Side-chain changes in a nanobody designed against a Vibrio ANR family regulator

The surface that this nanobody covers on its target, an ANR family transcriptional regulator from Vibrio, is formed by two helical stretches and the loop between them. Alanine, valine and leucine side chains offer nonpolar contacts, while acidic and other polar residues offer salt bridges and hydrogen bonds. All structures and binding outcomes described here are computed predictions, and none comes from an experiment.

Target sequence: MARKYSAYQKYIELAEQAALLERLNEYSEASIYWAEAVVCLLDTRSANLDWAVCRAEFCQHWATRLNVKKEQTHGA

Starting nanobody sequence: QWQLVESGGGLVQAGGSLRLSCTASGFTIPPHLMGWYRQTAGNEREWVALIFKLGSAKYADSVKGRFTISRDNAKNTVYLQMNSLKPEDTAVYYCTAIARTSTGRLRLYWGQGTPVTVSS

Numbering runs sequentially along each chain and follows no antibody scheme. The binder uses all three of its complementarity-determining loops (CDR1, CDR2 and CDR3), along with framework residues Tyr37 and Trp47, which lie against target Leu42. Each variant is made from and compared with the reference, meaning the best design so far, initially the starting nanobody.

The first mutation is F52T, in CDR2, where binder Phe52 rests against Ala35, Ala56 and Gln60 of the target. Predicted affinity is far lower, and the variant cannot be placed reliably on the target. A phenyl ring can span the small alanines of both helices, a reach that the short, polar threonine probably lacks.

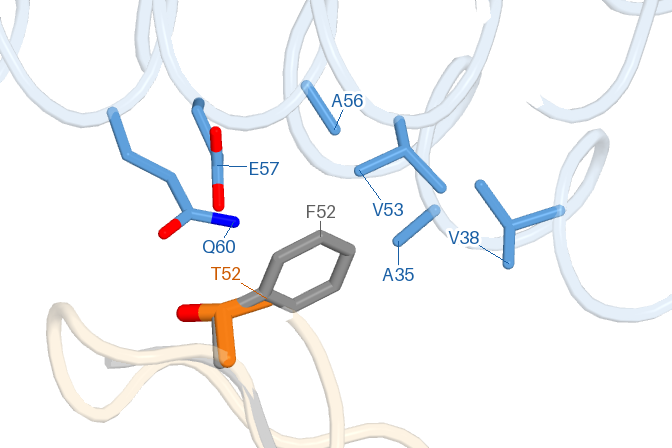
F52T laid onto the reference pose, with the old side chain gray, the new one orange and target residues, including Ala35, Ala56 and Gln60, blue. In every panel, a dashed line is a polar contact in that particular model; the description keeps to bonds found in a majority of the models.

L33I + F52Y adds a hydroxyl to that same ring and alters binder Leu33, a CDR1 residue in contact with target Val53. This variant ranks far lower. No dependable binding arrangement emerges, and the pair alone cannot show whether the hydroxyl, the shifted branch of isoleucine or both are responsible.

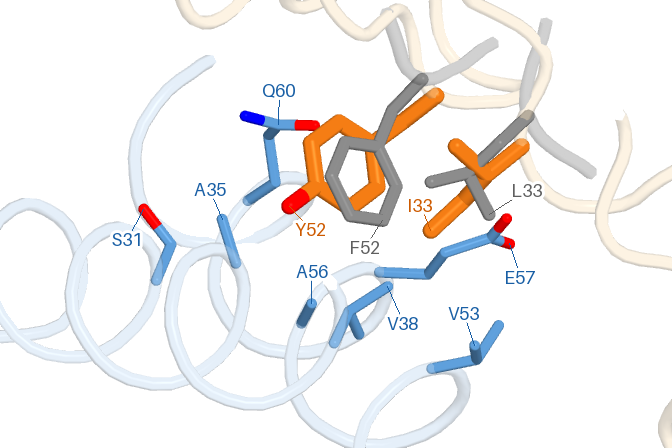
L33I + F52Y near target Ala35, Val38, Val53, Ala56 and Gln60.

R100P replaces a CDR3 arginine that forms a salt bridge with target Asp50. The mutation is predicted to stabilize the complex, and the variant becomes the reference. Pro100 makes no lasting contact with the target, binder Leu54 loses touch with target His61, and binder Arg107 approaches the like-charged target Arg45. These contacts do not explain the gain. Proline restricts the backbone, so it may hold CDR3 in a shape suited to binding.

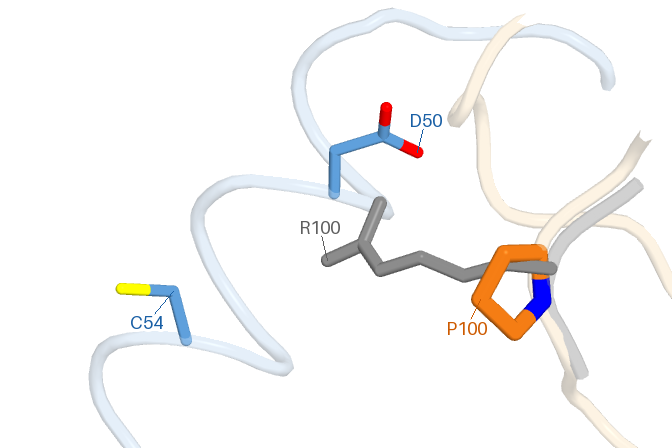
R100P with target Asp50 and Cys54.

With Pro100 carried forward, F52G removes the binder side chain that covers target Ala35, Ala56 and Gln60. The variant ranks lower. The nanobody sits differently, with Gly52 only grazing target Glu36 and Val39, which suggests that the ring helps set its position on the helices.

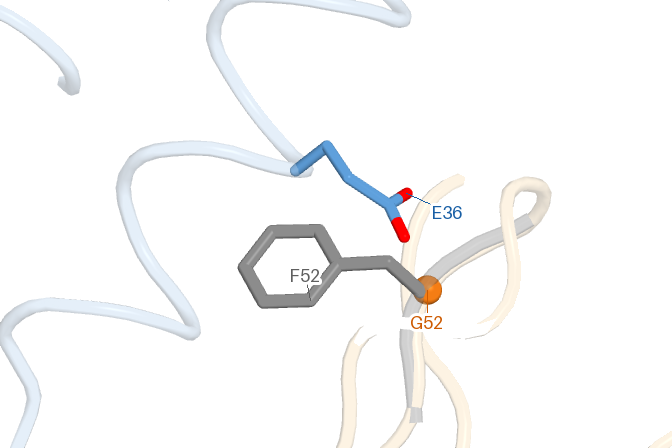
F52G and target Glu36, with the reference binder laid onto the variant's pose.

F52N puts a small amide in place of the same ring, beside the target's two alanines and Gln60. Predicted affinity is much lower, and the complex has no well-defined geometry. Asparagine offers little nonpolar surface, and alanine methyl groups probably cannot repay the cost of taking its amide out of water.

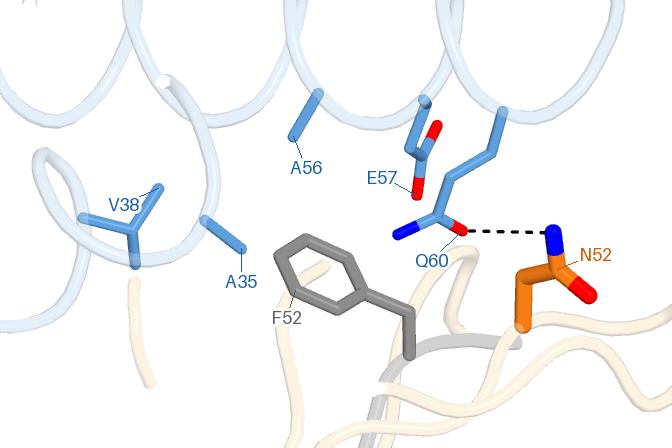
F52N among target Ala35, Val38, Ala56, Glu57 and Gln60.

H32Y changes a CDR1 histidine that lies against target Val53 and Glu57 and hydrogen-bonds to the latter. It is predicted to destabilize the complex severely, leaving the binder's placement uncertain. Tyrosine is also aromatic and can donate a hydrogen bond, but its donor lies farther from the backbone and may overshoot the glutamate.

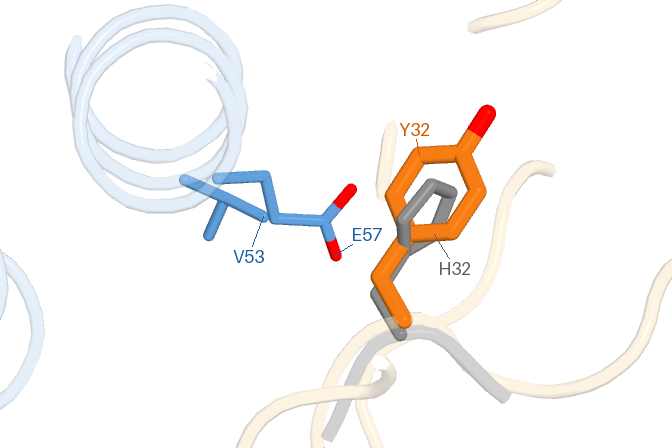
H32Y beside target Val53 and Glu57.

F52T is now made in the Pro100 background, again removing the ring from target Ala35, Ala56 and Gln60. It ranks far below the reference and yields no trustworthy pose. The proline in CDR3 evidently does not make up for the loss of this CDR2 packing.

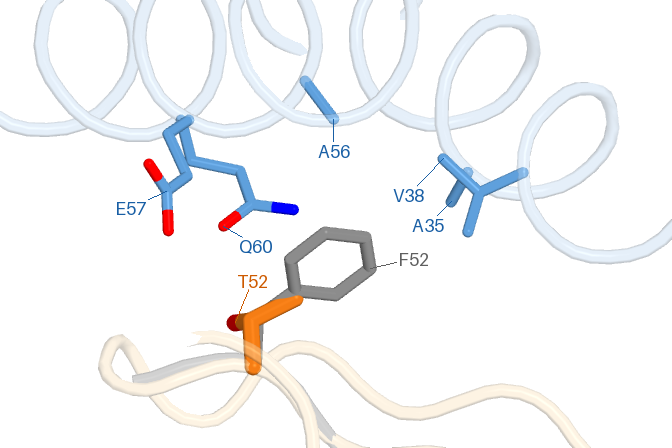
F52T laid onto the reference pose, near target Ala35, Ala56 and Gln60.

H32L + K53L places leucines at two binder positions near target Glu57, which accepts a hydrogen bond from His32 and is only brushed by Lys53. Predicted affinity is far lower, with no reliable docking. Removing both a donor and a positive charge plausibly leaves the carboxylate without a partner, although this variant does not separate the two effects.

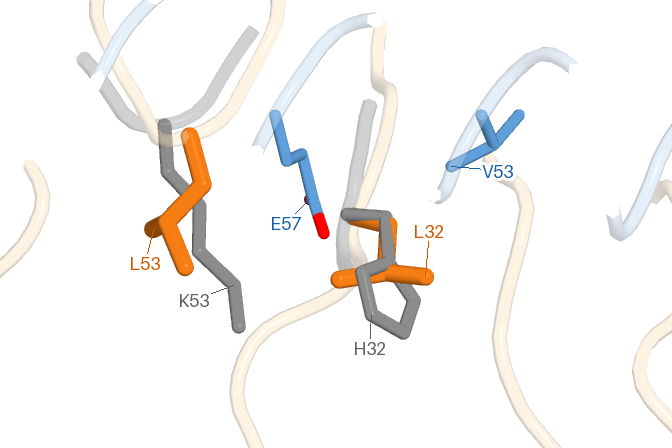
H32L + K53L laid onto the reference pose, with target Val53 and Glu57.

K53R keeps the charge of that CDR2 lysine, at the edge of target Glu57, on a longer side chain. The variant ranks lower. Arg53 does form a salt bridge with Glu57, and binder Tyr37 gains contact with target Asp43, but binder Ile98 comes away from target Leu42. The new ion pair may shift the nanobody at the expense of more valuable nonpolar packing.

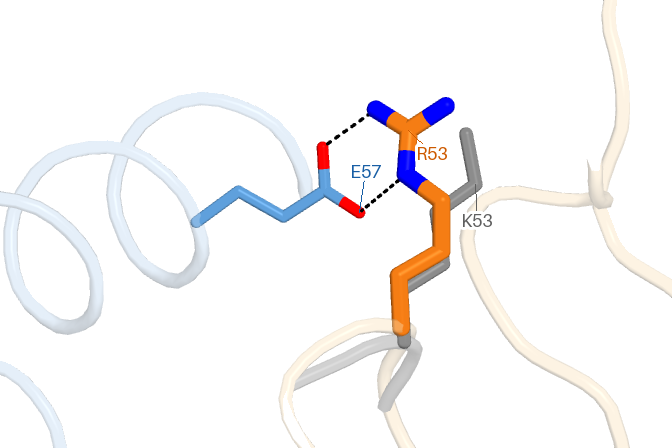
K53R and target Glu57.

F52Y, this time alone, adds one hydroxyl to the binder ring lying on target Ala35, Ala56 and Gln60. It is predicted to destabilize the complex greatly, and no clear binding mode remains. The site seems to have neither room nor a polar partner at the ring's tip. This mutation could therefore be enough to account for the earlier result with L33I + F52Y.

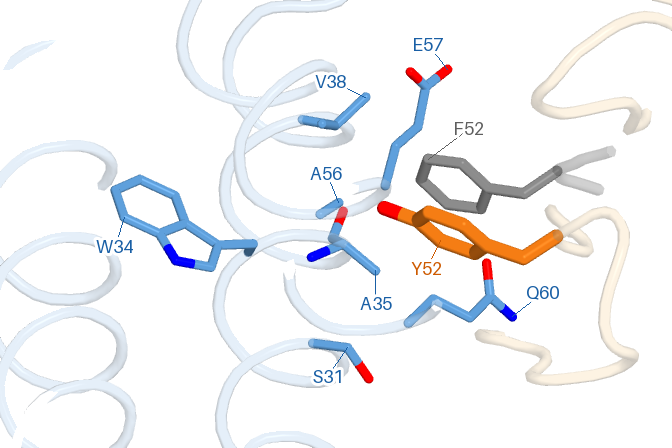
F52Y with target residues including Ser31, Trp34, Ala35, Ala56 and Gln60.

L54T + R105I alters two binder loops: Leu54 in CDR2 leans on target Gln60, and Arg105 in CDR3 makes marginal contact with target Asp50. Predicted affinity is much lower, and the variant has no settled position. Either reduced packing on the glutamine or loss of a positive charge near the aspartate could be the cause.

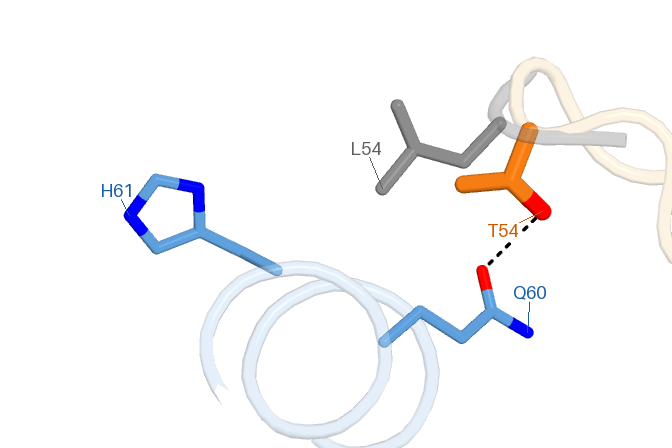
The L54T mutation with target Gln60 and His61.

H32Q + L54D exchanges the binder histidine bonded to target Glu57 and the leucine next to target Gln60. The pair ranks far lower, without a credible model of the complex. Glutamine can donate a hydrogen bond but lacks a flat ring, and aspartate brings negative charge toward an already acidic surface. Both may contribute.

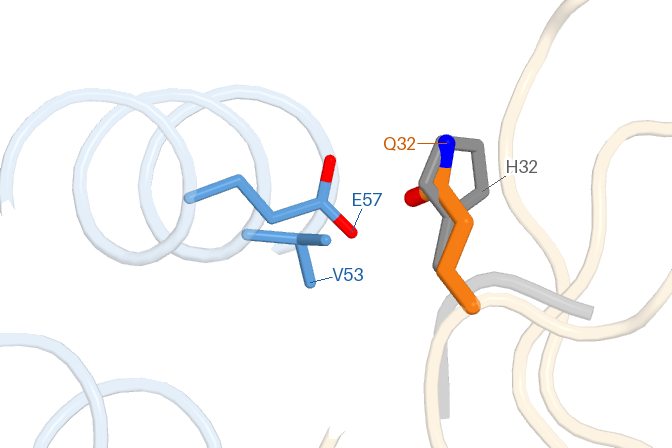
The H32Q mutation with target Val53 and Glu57.

H32L by itself replaces the histidine on target Val53 and Glu57 while retaining binder Lys53. Predicted affinity is far lower, and the binder's orientation is unresolved. Leucine's side chain cannot hydrogen-bond to the glutamate. Taken with the tyrosine result, this suggests that the site needs a polar group presented with histidine's particular size and shape.

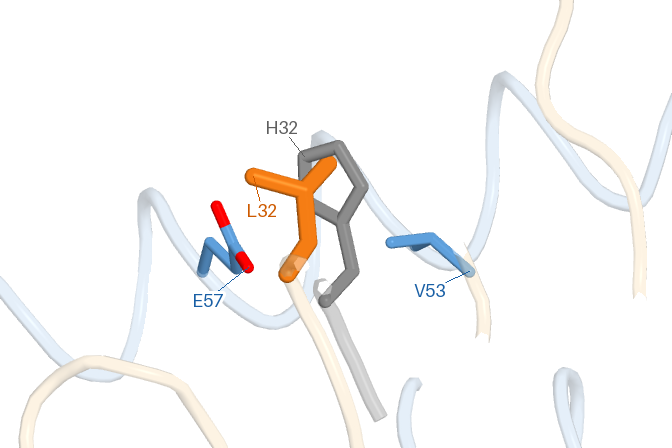
H32L next to target Val53 and Glu57.

L106I changes a CDR3 leucine that contacts target Asp50 and Val53 and has a backbone hydrogen bond to Asp50. The mutation is predicted to destabilize the complex strongly, and no convincing pose is found. Isoleucine has the same atoms as leucine but branches closer to the main chain, where it may crowd the backbone and disturb that bond.

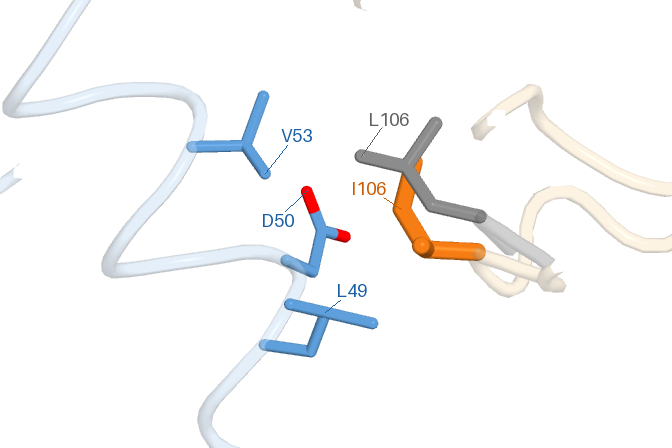
L106I with target Leu49, Asp50 and Val53.

L33I + L106N changes two binder leucines that touch target Val53, the second of which also engages target Asp50. Predicted affinity is higher, and both mutations join Pro100 in the new reference. Ile33 only skims target Val38 and Val53, while Asn106 keeps the backbone hydrogen bond to Asp50 and adds another through its side chain. Asparagine branches at the same carbon as leucine, so it may preserve the loop's shape while matching the aspartate better. Neither mutation is tested alone, however, so the credit belongs to the pair.

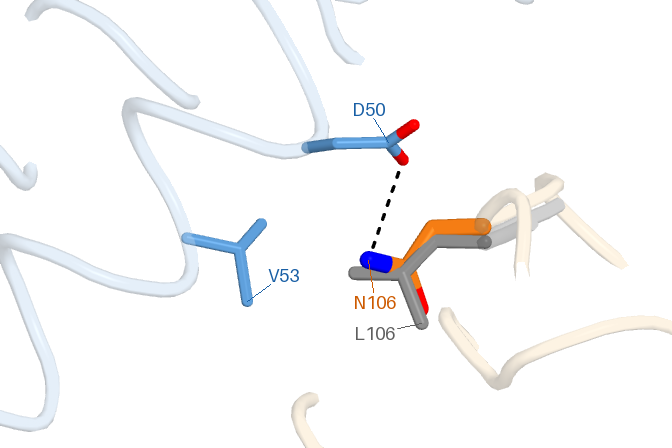
The L106N mutation with target Asp50 and Val53.

S56L enlarges a CDR2 serine whose only packing partner is target Gln60. The variant ranks higher and becomes the reference. Binder Leu56 retains that contact and also reaches target Ser31 and Ala35, while binder Arg107 now lies against target Arg45. The leucine probably extends the nonpolar patch around binder Phe52, covering more of both helices.

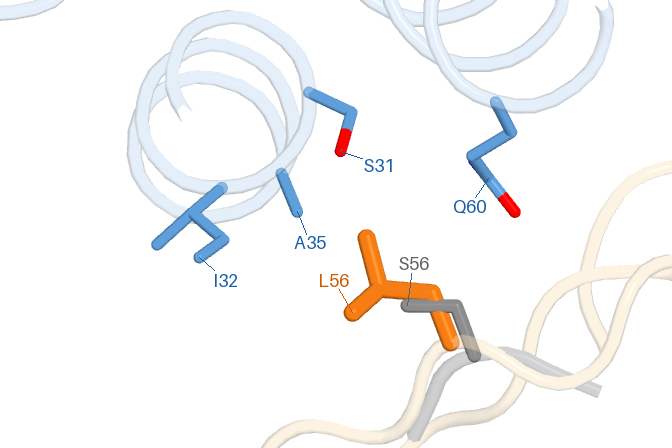
S56L with target Ser31, Ile32, Ala35 and Gln60.

In this new background, H32L + L108Q replaces the histidine bonded to target Glu57 and a CDR3 leucine resting on target Asp43. Predicted affinity is far lower. Leu32 still touches target Val53 and Glu57 but lacks the hydrogen bond, and Gln108 scarcely reaches target Leu42. Binder Ile33 gains packing on Val53 and binder Tyr37 a hydrogen bond to Asp43, yet the binder's Tyr37 and Ile98 both leave Leu42, and its Leu56 leaves target Ser31. The earlier single mutation makes H32L a likely cause, though L108Q may add to the loss.

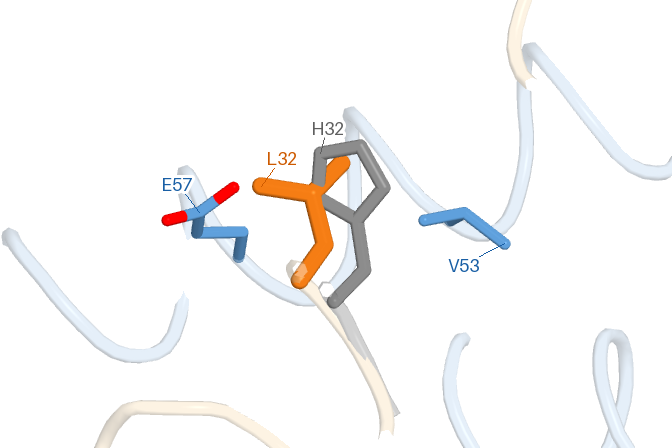
The H32L mutation with target Val53 and Glu57.

F52G is repeated with binder Leu56 now sharing two of the ring's target partners, Ala35 and Gln60. It is predicted to destabilize the complex severely, and the nanobody cannot be positioned with any certainty. The leucine appears to supplement the ring without being able to stand in for it.

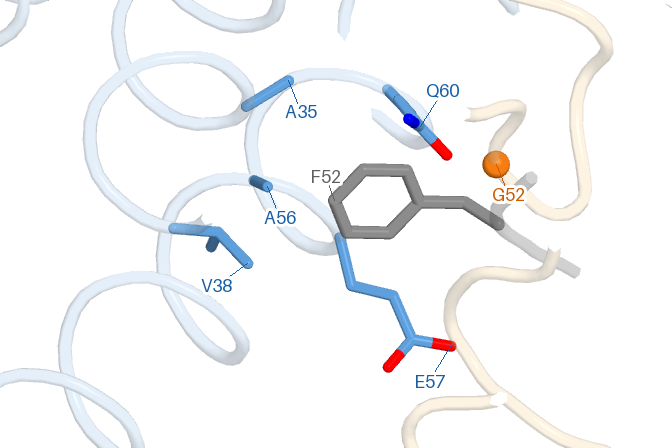
F52G with target Ala35, Val38, Ala56, Glu57 and Gln60.

T101D introduces a negative charge at a CDR3 threonine that has no persistent target contact. Predicted affinity is essentially unchanged, and the reference keeps its threonine. Asp101 forms a salt bridge with target Arg45, but the attraction may only just repay the cost of displacing water and ordering the side chains.

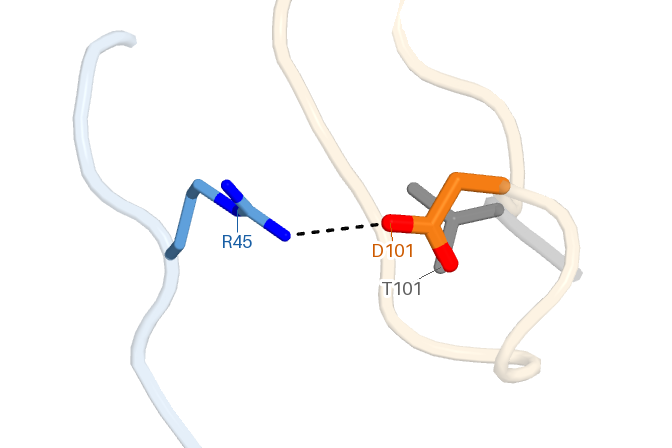
T101D and target Arg45.

The best design overall carries L33I + S56L + R100P + L106N. It ranks far higher than the starting nanobody, and its interface is predicted with confidence.

Final nanobody sequence: QWQLVESGGGLVQAGGSLRLSCTASGFTIPPHIMGWYRQTAGNEREWVALIFKLGLAKYADSVKGRFTISRDNAKNTVYLQMNSLKPEDTAVYYCTAIAPTSTGRNRLYWGQGTPVTVSS

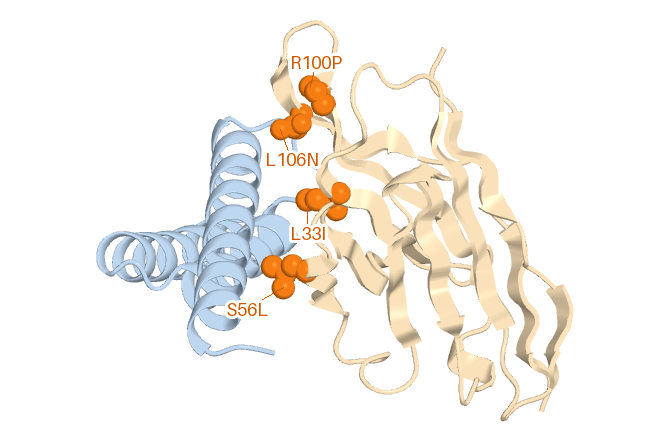
The whole final complex, with the target pale blue, the binder pale orange and the side chains that differ from the start as orange spheres.

On this target, the predictions favor a binder built around Phe52 and His32. Position 52 calls for a plain phenyl ring across target Ala35, Ala56 and Gln60, supported by a leucine at binder position 56. Position 32 calls for histidine, which combines packing on target Val53 with a hydrogen bond to Glu57. The favored design also keeps binder Leu54 on target Gln60 and His61, binder Lys58 paired with target Glu36, and binder Tyr37, Trp47, Leu50 and Ile98 around target Leu42, although no single mutation tests these residues.

In CDR3, the predictions favor proline at 100 and, together with Ile33 in CDR1, asparagine at 106, so that binder Asn106 and Arg105 provide the polar partners for target Asp50. They disfavor shrinking the Phe52 ring or adding polarity to it, replacing His32, and putting isoleucine's early branch at 106. They also give no reason to add a salt bridge for its own sake, least of all when the binder gives up packing on target Leu42 in exchange.